Reading a Nanobody Interface: Worked Trials against an ADP-Ribosyltransferase Domain

Target, ADP ribosyltransferase domain-containing protein from unclassified Methanimicrococcus: MIDEKELVGFNALNIDNSIRKSRADRDYVVYRGVKDIDWIENPNVGGTFTEDAFGSFSLDFNRALKYSDPEKPILFQLKLRKGMNALYLDKAENEILCPRKSTYIITKIESFKIENINKRVKIYSIEKI
Starting binder, a nanobody (VHH): QVQLQESGGGLVQPGGSLRLSCTASESIFDFNELGWYRQISGKERELVARIRTSTGSTDYSDSVKGRFTITRDNTKNTVYLQMNSLKRGDTAVYYCNAKRFINSNTLSIWGQGTQVTVSS

Predicted structure:
């Protein structure tokens, strides 16, 4: 996945332009693994946070899971609605890039057992606002 | 935040009947499959019955076919297990389960279990 921190300012403007020209052609559910949620001030349902970087999400649950803490997996789950600005980057990574400086609201927090690997995952459902 | 609450377990004589209930704290339409599993003492948890939420299609383990019936009430977010002609071998902790299928993964929420004891 492409991390905005790996880009210089000029490349970020090119990515901004590409995202602005791109829209989701249908509804998607996309995932992003995170190491922790300590950077979110109010990490409860109704809490909001702003991501200054490009939001790198994956259509592939397992790919997103790989970027989480394997001892305490945490995923964001985003419903990306038809017509929203998003850029599909790479079929091999199933990566979707969302605009930088996006604000999200936490709508649901769930814990599931992932049956095939016998691990639990905490999923934060989020929506762009 | 979704929680499953089982009820209806208890002590029953062989040949008797029980009806288990499992109520979800939120809409069951968010799940692909609802089901009942059991754990007989000293054994692994095993499928008893399941229902596909999209179609209402049901599936049963061979050991309970013809005796057990799984049903649902979407308006109450509840799934039921009607258990008839109970045998001593049906003694187990019965668990409610709700599954989501995401890509090739199965994600589950389990209830706490309810004891069913078939004994004279």
């Amino acid at each position: 996945m492409i991390d905005e921190k790996e880009l210089v300012g000029f490349n970020a403007l090119n990515i901004d332009n590409s995202i602005r020209k791109s829209r989701a052609d249908r509804d998607y559910v996309v995932y992003r693994g995170v190491k922790d949620i300590d950077w979110i001030e109010n990490p409860n349902v109704g809490g909001t946070f702003t991501e200054d970087a490009f939001g790198s999400f994956s259509l592939d649950f397992n790919r997103a899971l790989k970027y989480s803490d394997p001892e305490k997996p945490i995923l964001f789950q985003l419903k990306l609605r038809k017509g929203m600005n998003a850029l599909y980057l790479d079929k091999a990574e199933n990566e979707i890039l969302c605009p930088r400086k996006s604000t999200y609201i936490i709508t649901k927090i769930e814990s599931f057992k992932i049956e095939n690997i016998n691990k639990r995952v905490k999923i934060y459902s989020i929506e762009k606002i | 935040q979704v929680q499953l609450q089982e009820s209806g377990g208890g002590l029953v004589q062989p040949g008797g009947s029980l009806r288990l209930s499992c109520t979800a704290s939120e809409s069951i339409f968010d799940f692909n499959e609802l089901g009942w599993y059991r754990q007989i003492s000293g054994k692994e948890r095993e499928l008893v019955a399941r229902i596909r939420t999209s179609t209402g299609s049901t599936d049963y383990s061979d050991s309970v076919k013809g005796r057990f019936t799984i049903t649902r009430d979407n308006t109450k977010n509840t799934v039921y297990l009607q258990m008839n002609s109970l045998k001593r071998g049906d003694t187990a902790v019965y668990y409610c389960n709700a599954k989501r299928f995401i890509n090739s993964n199965t994600l589950s929420i389990w209830g706490q279990g309810t004891q069913v004891t078939v004994s004279s």

Residues are numbered sequentially along each chain as shown. The site on the target combines three elements. A strand running from K108 to I114 forms its spine, with Y31, V121 and I123 on neighbouring strands. A helix contributes F61, N62 and L65, and loops add L59, D60, E115 and N116. The surface is therefore mixed: greasy patches around F61, F112 and I114, with charges at K108, E110, K113 and E115.

The starting binder meets this site mainly through its third loop, CDR3. Binder residues T106 and S108 pair backbone to backbone with target residues E115 and K113, while binder L107 sits among target F61, F112 and I114. Binder R100 forms a salt bridge with target E110, and binder E26 and D30, both in CDR1, form salt bridges with target K108.

Everything below is computed, not measured: structures come from a prediction model, and each effect comes from comparing how that model scores the interfaces. Each trial is judged against the baseline, meaning the best design so far.

Trial 1. R100Q + I102L renders the binder far less potent at binding the target, according to the prediction, so the baseline remains the starting design. Both residues lie in CDR3. In the baseline, binder R100 forms a salt bridge with target E110, hydrogen-bonds to target Q77 and rests against target F112; binder I102 lies against target Y31 and F61. The variant has no reliably predicted pose, so its new contacts are unknown. Glutamine has no charge to offer E110, which may contribute, but the pair cannot be separated here.

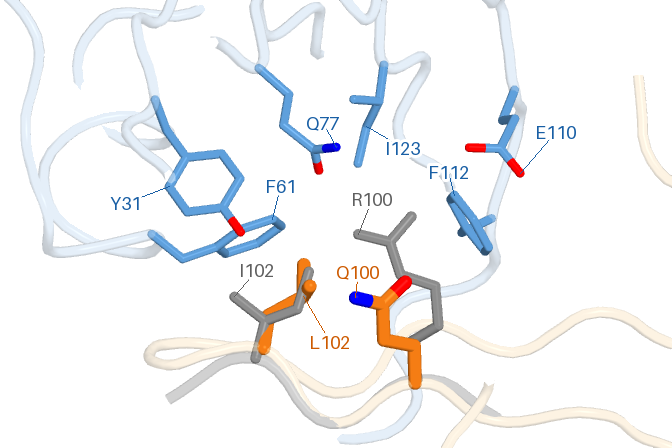
R100Q and I102L, with the old side chains in gray, the new ones in orange and target residues including Y31, F61, E110 and F112 in blue, the variant being laid onto the earlier design's pose. Throughout, dashed lines are the polar contacts of just the one model drawn; the text follows the consensus of the predictions, so the two can differ.

Trial 2. For variant S104G, the predicted affinity shows a gain, and S104G joins the baseline. Position 104 is in CDR3 and has little contact either way: the serine lightly grazes target N62, the glycine target N116. The visible change is at the binder's N-terminus, where Q1 now rests against target I109, and V2 touches target K108 and pairs backbone to backbone with target I109. A plausible reading is that the smaller, more flexible glycine lets the binder settle differently, though the contacts do not prove it.

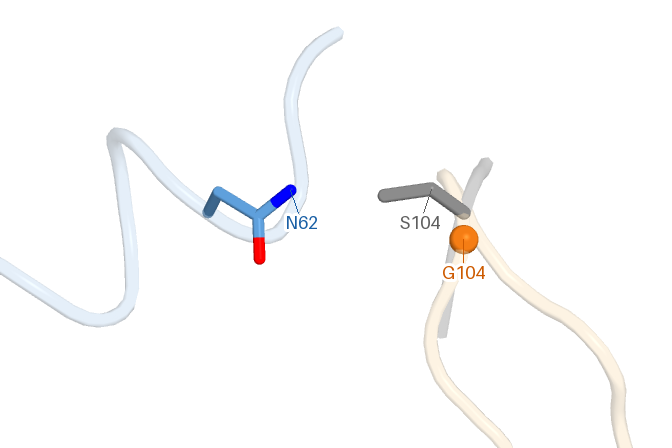
S104G, shown with target residue N62.

Trial 3. The thing to know about R100T + T106K is that it is predicted to weaken the interaction with the target severely; the baseline keeps R100 and T106. Binder R100 still holds target E110 by a salt bridge, and binder T106 pairs through its backbone with target E115 while its side chain lies against that residue. No trustworthy pose emerges for the variant. Threonine at 100 cannot supply the positive charge that faces E110, a likely part of the problem, but the share owed to T106K remains unknown.

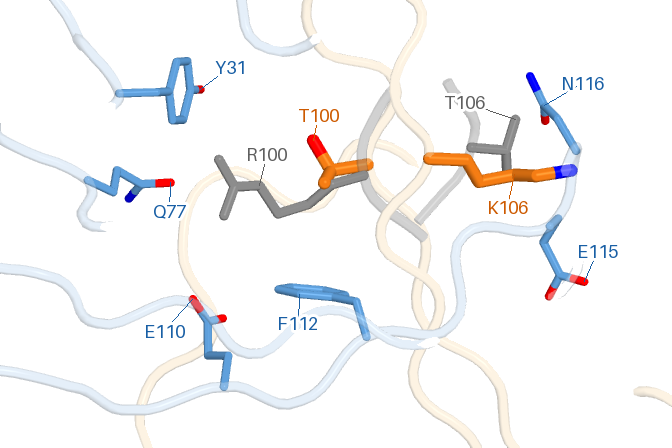
R100T and T106K, laid onto the earlier design's pose, with target residues including E110, F112, E115 and N116.

Trial 4. It is N105Y that is being evaluated, and the resulting binder is predicted to be about as tight a binder of the target as the running best. It is not carried forward. In CDR3, binder N105 touches target F61 and I114 and hydrogen-bonds to target N62. The tyrosine gives up that hydrogen bond but covers more surface, lying against target F61, N62, L65 and I114. Meanwhile the N-terminal contacts of binder V2 disappear, Q1 moves to target S111, and binder E26 regains its salt bridge with target K108. The gains and losses appear to offset one another.

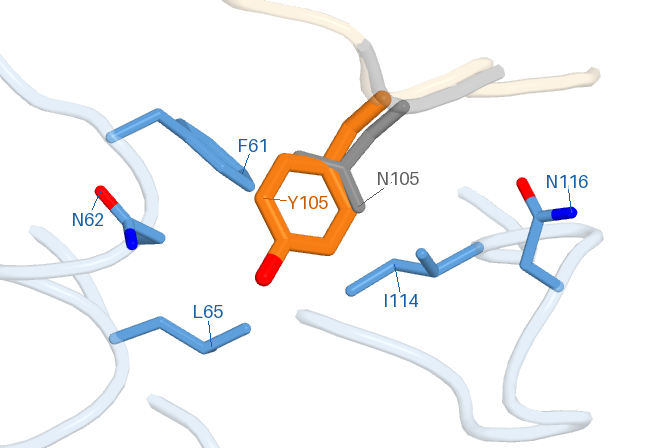
N105Y, shown with target residues F61, N62, L65, I114 and N116.

Trial 5. The grip of the L107R variant on the target loosens greatly in the prediction, and the baseline is unchanged. Binder L107, in CDR3, fills a greasy space lined by target F61, F112 and I114. The arginine variant yields no dependable pose, so where its side chain would go is not known. The likely reason for the loss is simple: a long, charged side chain is poorly suited to a place made of aromatic and aliphatic groups.

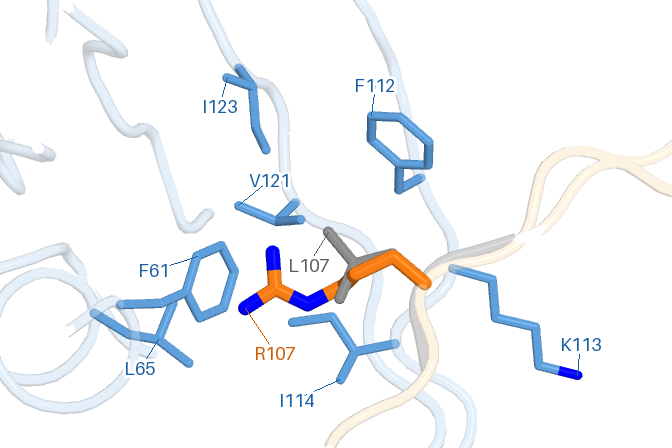
L107R, laid onto the earlier design's pose, with target residues including F61, F112 and I114.

Trial 6. G104Y renders the binder less potent at binding the target, again as a prediction, and glycine stays in the baseline. This replacement revisits the CDR3 position changed in trial 2. Binder G104 only brushes target N116, and the tyrosine makes no lasting contact with the target at all. The N-terminal contacts of binder Q1 and V2 with target K108 and I109 are lost as well. Bulk at 104 seems to find nothing to rest on, which fits the earlier preference for glycine over serine.

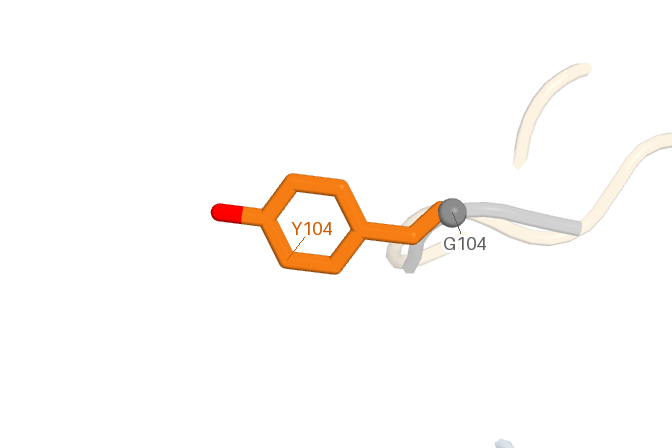
G104Y, with no target residue close enough to be drawn.

Trial 7. For variant T106R, the predicted affinity shows a loss, so T106 is retained. In CDR3, both the threonine and the arginine pair through the backbone with target E115 and lie against it. No salt bridge between the arginine and E115 is predicted, despite their opposite charges. At the binder's N-terminus, the V2 contacts vanish and Q1 shifts to target S111, while binder E26 regains its bridge to target K108 but comes near target E110, a like charge. The contacts at position 106 itself do not explain the loss.

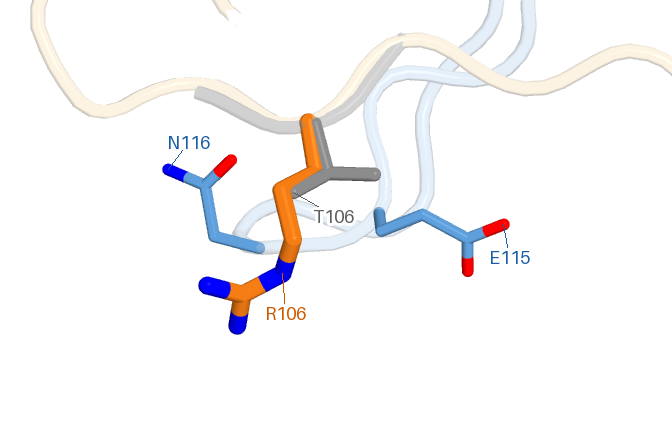
T106R, shown with target residues E115 and N116.

Trial 8. The thing to know about N103Q is that it is predicted to strengthen the interaction with the target, and it enters the baseline beside S104G. The side chain of binder N103, in CDR3, hydrogen-bonds to the backbone of target F61. Glutamine keeps that bond, adds another to the backbone of target L59, and rests against target D60 as well as F61. The cost is a hydrogen bond from binder R100 to target Q77 and the contact of binder I102 with target Y31. Glutamine has the same amide group on a longer side chain, and the added reach probably helps.

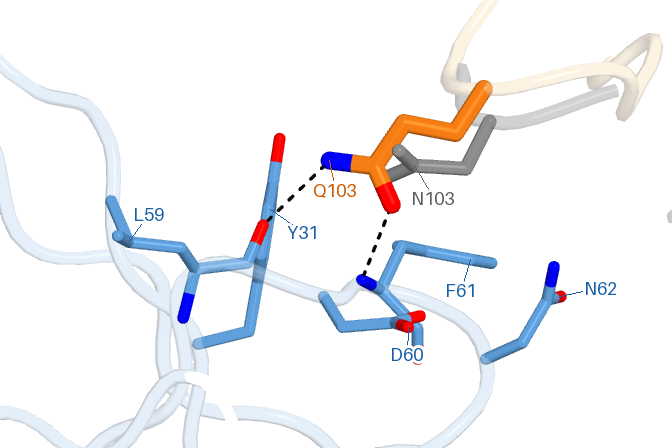
N103Q, shown with target residues Y31, L59, D60, F61 and N62.

Trial 9. It is S108R that is being evaluated, and the resulting binder is predicted to be a looser binder of the target than the running best. Serine therefore stays. Binder S108, in CDR3, pairs through its backbone with target K113 and hydrogen-bonds to target E115. The arginine keeps the backbone pairing and gains a salt bridge with E115, yet it also sits near K113, which carries the same charge, and binder W110 loses its hydrogen bond to E115. Those costs may outweigh the new bridge.

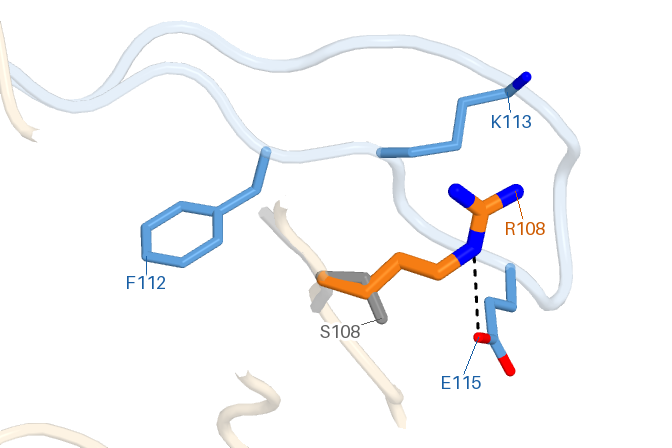
S108R, shown with target residues F112, K113 and E115.

Trial 10. The grip of the I102T + T106R variant on the target loosens greatly, by prediction, and the baseline stands. Binder I102 lies against target F61, and binder T106 pairs with target E115. The variant has no reliable pose. T106R alone gave a smaller predicted loss in trial 7, on an earlier baseline, so I102T may well add to the damage: threonine is smaller and more polar than isoleucine, and offers F61 less greasy surface.

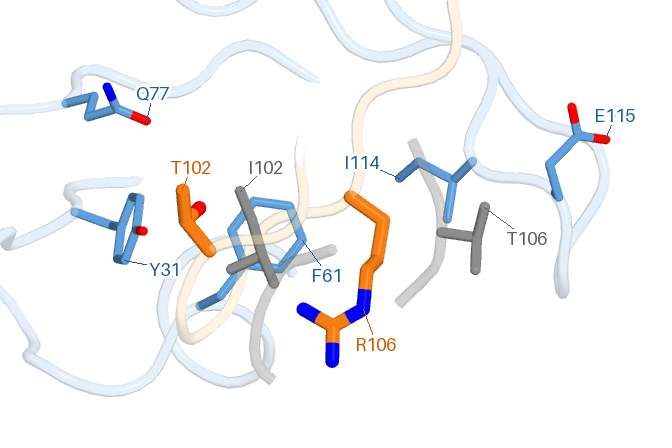
T106R and I102T, laid onto the earlier design's pose, with target residues including Y31, F61, I114 and E115.

Trial 11. S54A + N105Y renders the binder more potent at binding the target, as predicted, and both replacements join the baseline. Binder S54, in CDR2, has no lasting target contact, and neither does the alanine. At 105, the asparagine's hydrogen bonds to target N62 and N116 give way to broad contact with target F61, N62, L65, I114 and N116. Binder G104 gains a backbone hydrogen bond to N116, and Q1 replaces V2 as the main N-terminal contact. Tyrosine's large aromatic surface suits this patch, but N105Y alone brought no gain in trial 4, before N103Q was present, so the credit stays shared.

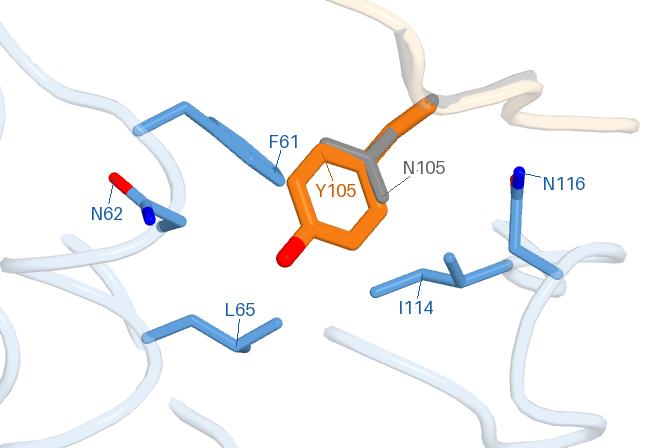
N105Y, shown with target residues F61, N62, L65, I114 and N116.

Trial 12. For variant N32D + S57A, the predicted affinity shows rough parity, and neither replacement is kept. Binder N32 lies in CDR1 and binder S57 in CDR2. Neither has a lasting contact with the target before or after the change, which probably explains why so little happens.

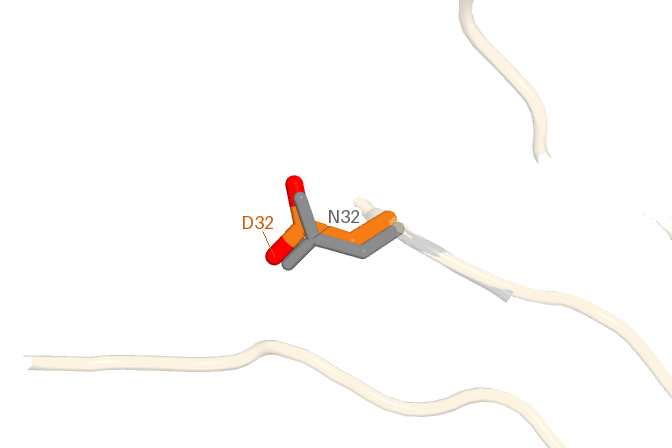
N32D, with no target residue close enough to be drawn.

Trial 13. The thing to know about E26K + S108Q is that it is predicted to weaken the interaction with the target, so the baseline is untouched. Binder E26 bridges target K108, whereas the lysine is left with only a faint contact there. Glutamine at 108 keeps the backbone pairing with target K113 but loses the contacts with target E115. Binder K99 gains a bridge to E115, while binder Y105 loses its contact with target I114 and N116. Placing lysine opposite lysine is unfavourable on charge grounds, but the two replacements cannot be told apart.

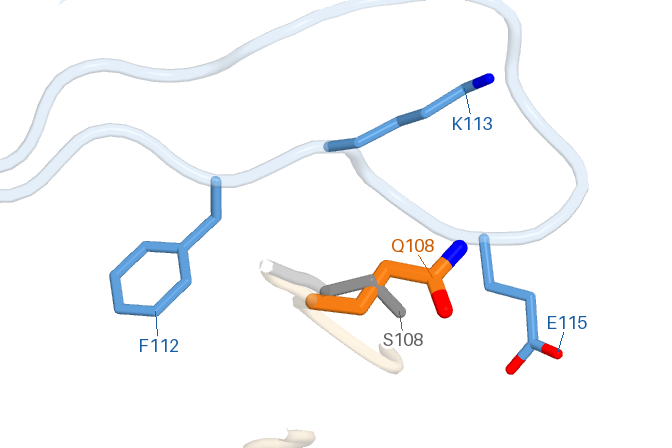
S108Q, shown with target residues F112, K113 and E115.

Trial 14. It is S108G that is being evaluated, and the resulting binder is predicted to be a far looser binder of the target than the running best. The baseline keeps its serine. Glycine preserves the backbone pairing with target K113, but with no side chain it loses both the hydrogen bond to target E115 and the contact against it. Little else changes, so the missing hydroxyl group is the likeliest cause.

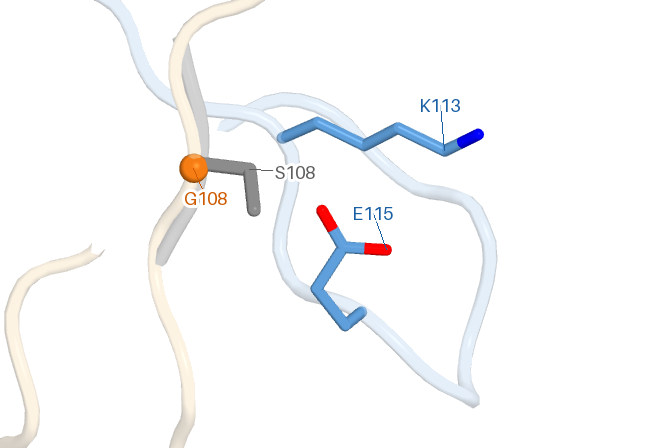
S108G, shown with target residues K113 and E115.

Trial 15. The grip of the F29S + S57A variant on the target neither tightens nor loosens appreciably in the prediction, and the baseline is kept. Binder F29, in CDR1, and S57, in CDR2, have no lasting target contact in either form. Even so, the N-terminus rearranges: V2 regains its contacts with target K108, I109 and E110, while Q1 leaves target S111 and binder E26 loses its bridge to K108. These two arrangements seem roughly interchangeable.

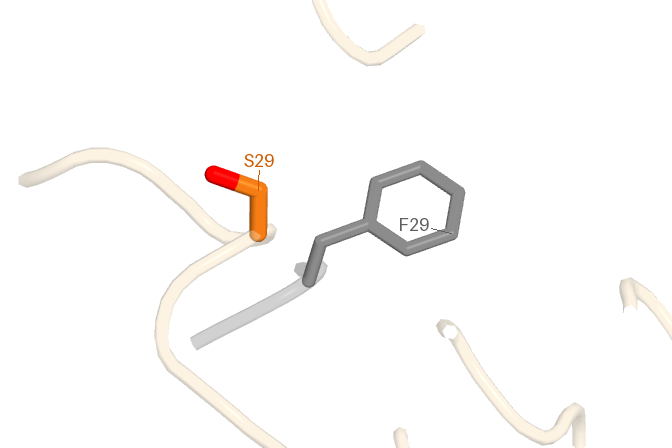
F29S, with no target residue close enough to be drawn.

The best design is the baseline set in trial 11, which carries N103Q, S104G, S54A and N105Y. It is predicted to bind far better than the starting binder.

Final binder: QVQLQESGGGLVQPGGSLRLSCTASESIFDFNELGWYRQISGKERELVARIRTATGSTDYSDSVKGRFTITRDNTKNTVYLQMNSLKRGDTAVYYCNAKRFIQGYTLSIWGQGTQVTVSS

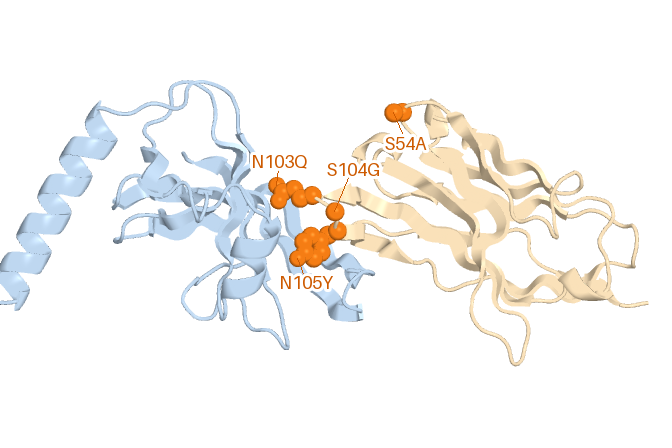
The whole final complex, with the target in pale blue, the binder in pale orange and the side chains that differ from the start as orange spheres.

What this target wants from a binder

The predictions favor a CDR3 that lies along the target's K113 to E115 edge and matches each neighbour in kind. Position 107 needs a greasy side chain among target F61, F112 and I114; arginine there is strongly disfavoured. Position 108 needs a small side chain that can hydrogen-bond to target E115: glycine and arginine both fare worse, and glutamine does so alongside E26K. Position 103 favors glutamine, whose side chain reaches the backbone of target L59 and F61.

Position 104 favors glycine over serine, and tyrosine is best avoided. Position 105 accepts tyrosine, which spreads over target F61, L65 and I114, although its benefit appears only together with S54A and after N103Q. Threonine is the safer choice at 106, since arginine there is predicted to cost affinity.

Other lessons carry more doubt, because the replacements came in pairs. Keeping arginine at 100, opposite target E110, and isoleucine at 102, against target F61, looks prudent, as every variant that changed either one fared far worse. An acidic residue at 26 suits target K108, though its bridge comes and goes between predictions. Positions 29, 32 and 57 touch nothing on the target, and the changes tried there made little difference.